A largely helical patch that mixes small nonpolar side chains with charged ones poses a double problem: a binder must cover a greasy surface closely without stranding nearby charges away from water. Here the patch belongs to 2-isopropylmalate synthase, possibly a single domain of it, and the binder is a nanobody.

Target sequence: MAQTLTLTTVLEPRGPAAAVIFTDEQVAELGAGKKAFPVTVRIGDATLGARLARMGGENLIGFSKAARTTLGVAIGDTVDITIAVDDAPREVEIPPALAEALDADPVAKTAFDALAYSRRKEHARSVADAKKDETRARRVVAVLSALAEK

Starting nanobody: QVQLQESGGGLVQPGGSLRLSCAASGFTFSSYLMGWVRQAPGEGREWVSAITANGSNTYYADSVKGRFTIARDNVKNTLYLLMDSLKSDDTAVYYCARITLRPGTSEIGWDYWGQGTQVTVSS

All structures and effects on binding described here are computed predictions, not laboratory measurements. Residues are numbered sequentially along each chain, not by an antibody scheme. Each candidate changes the nanobody and is compared with the working design, the best one up to that point.

## Candidate 1: T100S

Thr100, in CDR3, only grazes the target's Ser145 and Glu149. With serine there, the candidate ranks lower. The complex cannot be modelled with confidence, but threonine's branched side chain may help shape the loop.

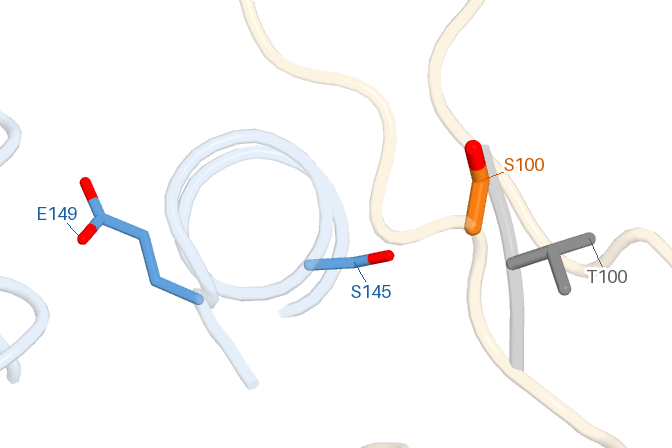
T100S near target Ser145 and Glu149, with the old side chain in gray, the new one in orange and target residues in blue. These views use one predicted model apiece and draw its polar contacts as dashes; the text follows the consensus of the predictions, so the two can differ.

## Candidate 2: N57D

Asn57 of CDR2 hydrogen-bonds to the backbone of target Ala101. The change to aspartate is computed to be unfavorable, and no reliable binding geometry emerges. Aspartate lacks the amide's hydrogen-bond donor, which a backbone carbonyl would probably need.

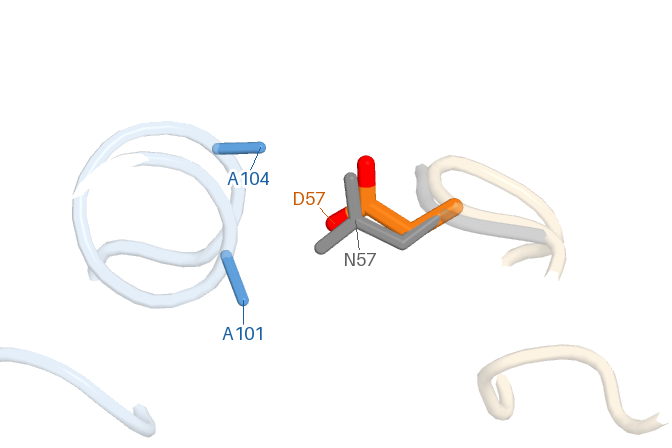
N57D beside target Ala101 and Ala104.

## Candidate 3: Y59K

Tyr59, also in CDR2, lies across the target's Ala137, Val140, Val141 and Leu144. Lysine ranks lower and leaves the nanobody's placement uncertain. A flexible, charged chain is probably a poor substitute for a broad ring on this nonpolar surface.

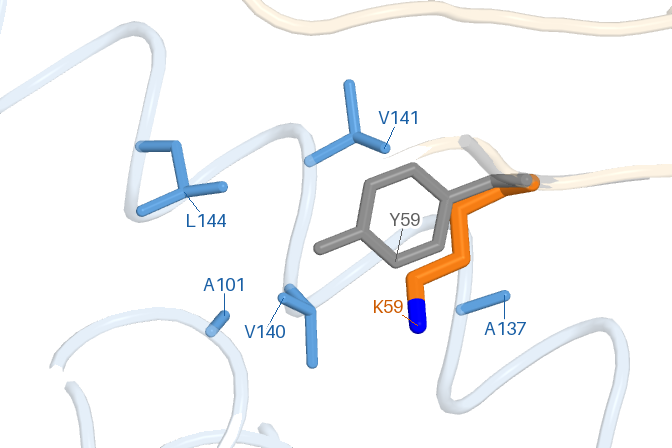
Y59K overlaid on the working design's pose, with target Ala101, Ala137, Val140, Val141 and Leu144.

## Candidate 4: S56A

Ser56 in CDR2 touches target Ala104 and hydrogen-bonds to its backbone. Alanine ranks about the same and is not carried forward. It still touches Ala104, but the hydrogen bond disappears, as does one between the nanobody's Leu101 backbone and target Glu149. Neither bond seems to contribute much.

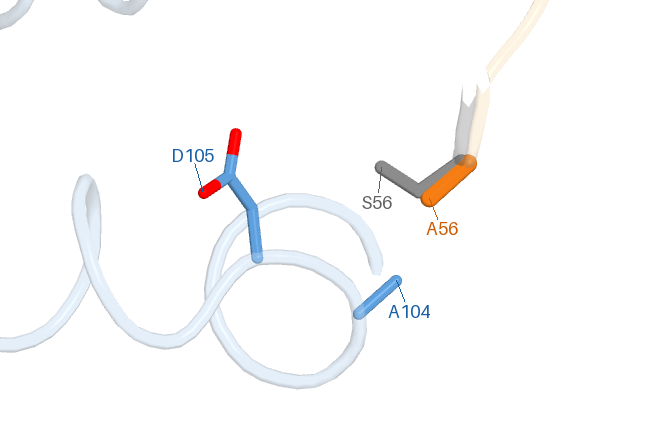
S56A next to target Ala104 and Asp105.

## Candidate 5: L33Q

Leu33 of CDR1 rests against target Leu144. With glutamine, the modelled interface deteriorates, and its new contacts cannot be assigned reliably. A polar amide likely pays to shed water against a leucine that offers no side-chain hydrogen bond in return.

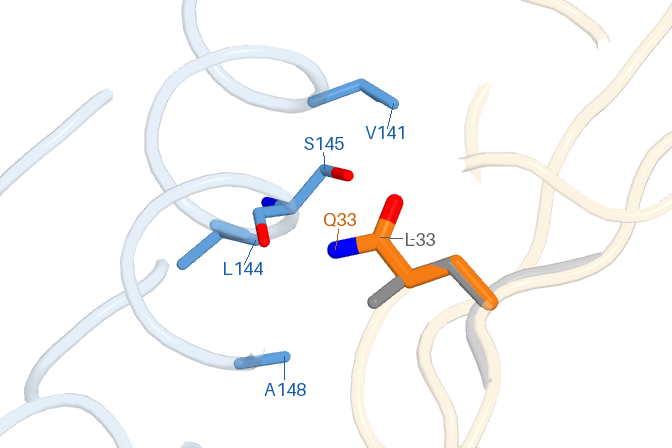
L33Q placed on the working design's pose, near target Val141, Leu144, Ser145 and Ala148.

## Candidate 6: A50S

The methyl group of Ala50, in CDR2, meets target Val141. Serine is computed to be unfavorable, with no dependable model of the complex. Even one added hydroxyl may be hard to accommodate at this nonpolar contact.

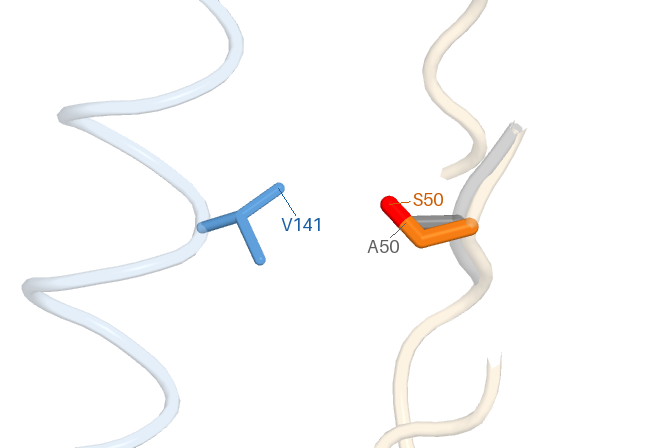
A50S superimposed on the working design's pose beside target Val141.

## Candidate 7: T100F

Phenylalanine replaces Thr100, which lies at the fringe of target Ser145 and Glu149. This candidate ranks lower, and its docking is unresolved. Since both a smaller and a larger residue fare worse, the loop may depend on threonine's particular shape.

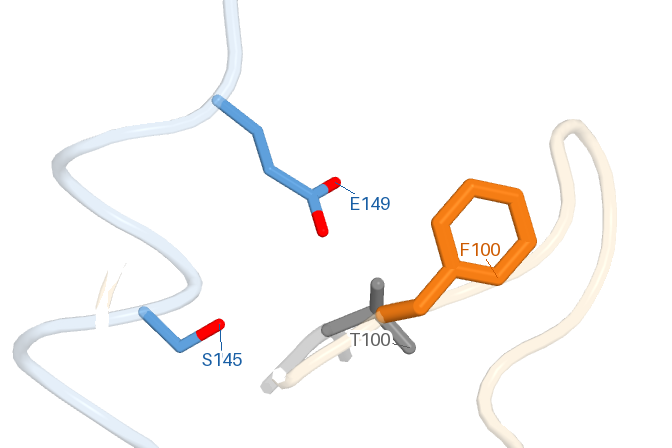
T100F overlaid on the working design's pose, with target Ser145 and Glu149.

## Candidate 8: L33S

Serine takes the place of Leu33, the partner of target Leu144. The modelled interface deteriorates. No trustworthy arrangement is predicted, but a short polar side chain would presumably leave the target's leucine poorly covered.

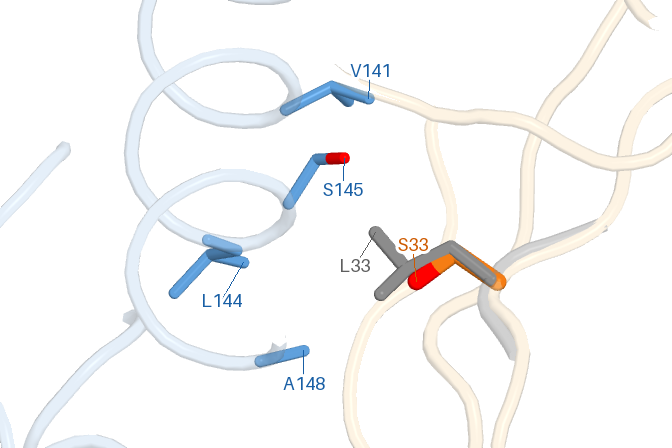
L33S set on the working design's pose, among target Val141, Leu144, Ser145 and Ala148.

## Candidate 9: A53R

Ala53, in CDR2, makes no consistent contact with the target. Arginine ranks higher, and A53R enters the working design. The new side chain lies against target Ala148, suggesting that its length reaches surface that alanine cannot.

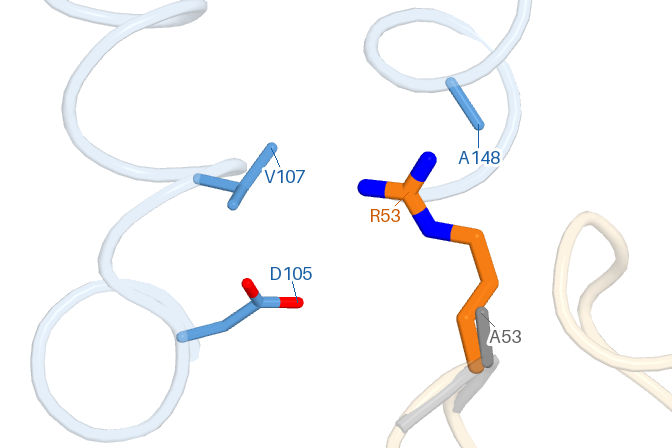
A53R with target Asp105, Val107 and Ala148.

## Candidate 10: E107Y

Glu107 of CDR3 just brushes target Ala142. Tyrosine is computed to be strongly unfavorable, and the nanobody finds no well-defined position. Losing a negative charge near target Arg138, adding a bulky ring, or both could be responsible.

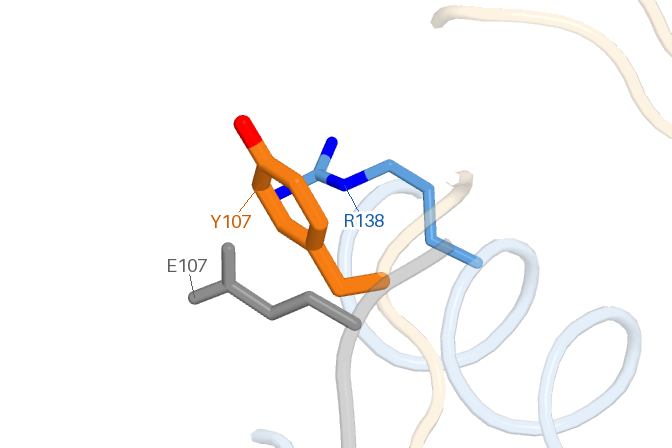
E107Y laid over the working design's pose near target Arg138.

## Candidate 11: I99W

Ile99 in CDR3 presses against target Val141. The tryptophan candidate ranks far lower. Its geometry is too uncertain to interpret, though the large indole probably overfills a space suited to isoleucine.

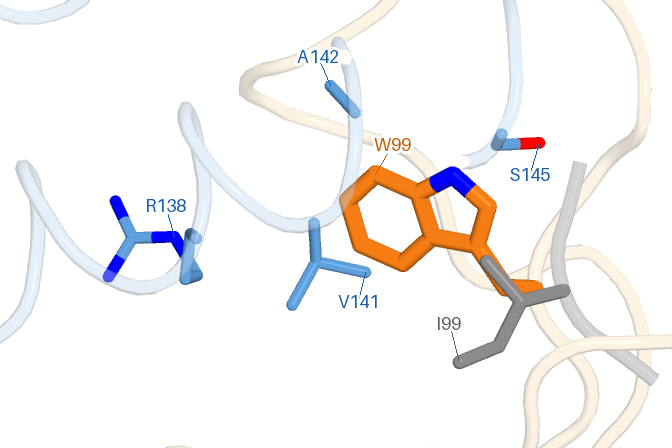
I99W with target Arg138, Val141, Ala142 and Ser145.

## Candidate 12: E107D

This change shortens Glu107, with its faint contact to target Ala142, by one methylene group. The modelled interface improves, so E107D joins A53R in the working design. Asp107 forms a salt bridge with target Arg138. The shorter chain likely holds the same charge in a better position, with less flexibility to lose.

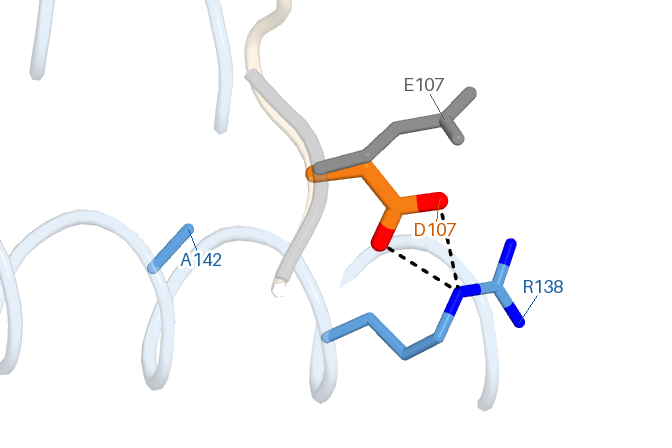
E107D beside target Arg138 and Ala142.

## Candidate 13: L33F

Phenylalanine replaces Leu33 opposite target Leu144, keeping the position nonpolar. It ranks far lower and yields no convincing complex. Hydrophobicity alone is apparently not enough, as a rigid ring may not fit where leucine does.

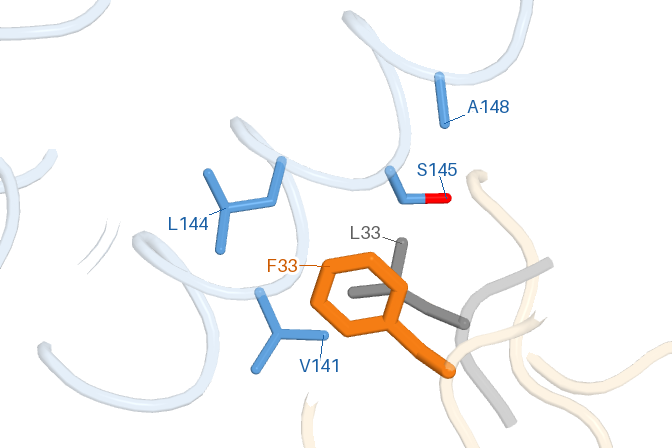
L33F among target Val141, Leu144, Ser145 and Ala148.

## Candidate 14: L33D

Aspartate brings a negative charge to the spot where Leu33 meets target Leu144. The modelled interface deteriorates sharply, leaving the binding mode unclear. Although aspartate branches much like leucine, burying its carboxylate against hydrocarbon is probably costly.

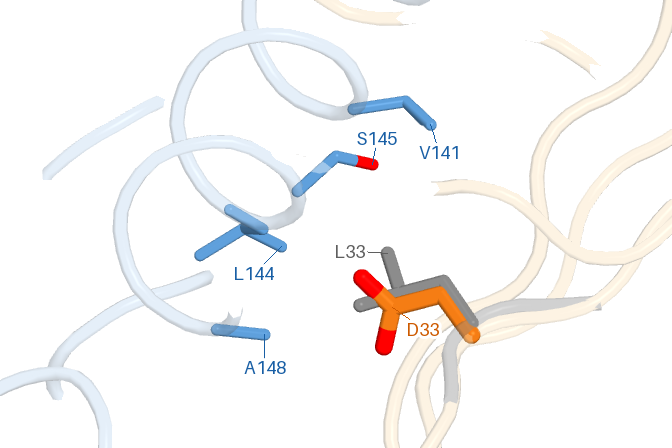
L33D mapped onto the working design's pose, with target Val141, Leu144, Ser145 and Ala148.

## Candidate 15: W110Y

Trp110, in CDR3, has no persistent contact with the target. Tyrosine ranks far higher, and W110Y is added to the working design. Tyr110 makes no steady contact either, so contacts do not explain the gain. An indirect effect on the loop's conformation is one possibility.

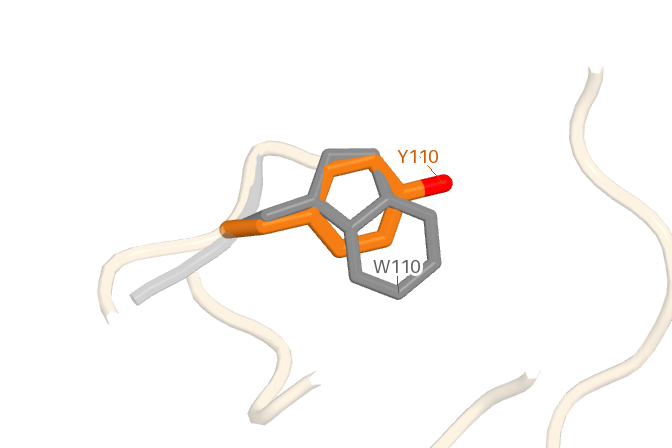
W110Y, with no target residue close enough to be drawn.

## Candidate 16: I108A

In the working design, Ile108 of CDR3 nestles against target Arg138, Val141 and Ala142. Trimming it to alanine is computed to be highly unfavorable. Ala108 scarcely reaches those residues, and the nanobody's Leu101 loses its contact with target Ala142. Isoleucine thus seems both to fill space and to support nearby packing.

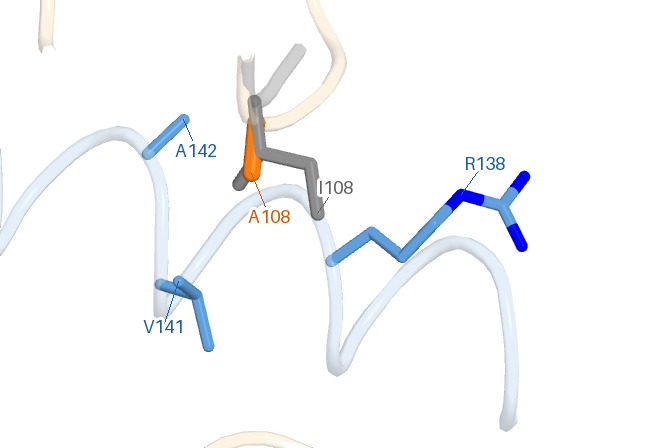
I108A facing target Arg138, Val141 and Ala142.

## Candidate 17: Y59L

Tyr59 now covers target Ala137, Val140 and Val141. With leucine, the candidate ranks far lower and cannot be placed reliably. Taken with the lysine result, this suggests that the position needs tyrosine's broad ring or its reach, beyond simple nonpolar character.

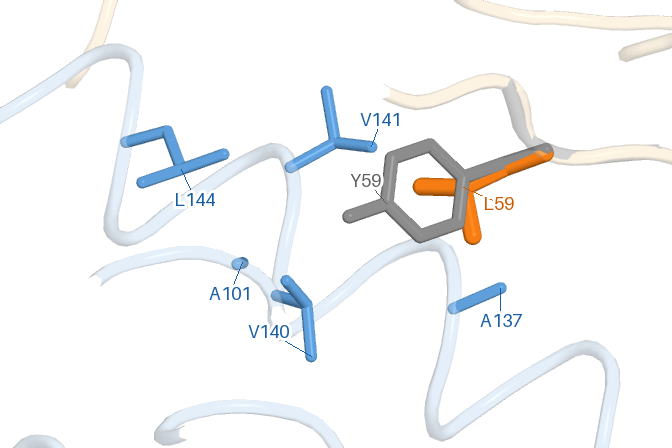
Y59L overlaid on the working design's pose, with target Ala101, Ala137, Val140, Val141 and Leu144.

## What the predictions favor

The best design carries A53R+E107D+W110Y. It ranks far higher than the start, and its interface is predicted with confidence.

Final nanobody: QVQLQESGGGLVQPGGSLRLSCAASGFTFSSYLMGWVRQAPGEGREWVSAITRNGSNTYYADSVKGRFTIARDNVKNTLYLLMDSLKSDDTAVYYCARITLRPGTSDIGYDYWGQGTQVTVSS

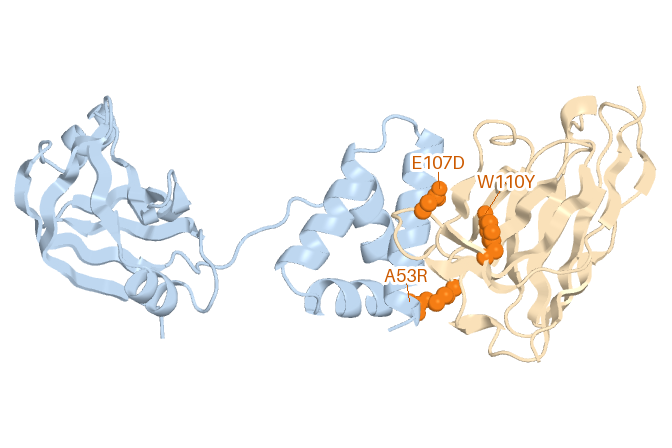
The whole final complex, with the target in pale blue, the nanobody in pale orange and side chains that differ from the start as orange spheres.

The predictions favor a closely fitted nonpolar core around target Val141, which the nanobody's Leu33, Ala50, Tyr59, Ile99 and Ile108 all touch. Among the residues tried, they prefer leucine at 33, a small nonpolar group at 50, an aromatic ring at 59 and branched aliphatic chains at 99 and 108. The nanobody's Trp47 and Leu101 extend this packing, though neither is varied here.

At the rim, they favor complementary charges of suitable length. In the final model, the nanobody's Asp107 pairs with target Arg138, while its Arg53 forms a salt bridge with target Asp105 and touches target Ala148. Within CDR3, Thr100 and Tyr110 are preferred despite little or no direct contact. In CDR2, Asn57 is preferred to aspartate, whereas position 56 accepts serine or alanine.

For predicted binding, the changes to avoid are those that put polar or charged groups into the core, force rings into its aliphatic positions, or strip away the bulk of Tyr59 and Ile108.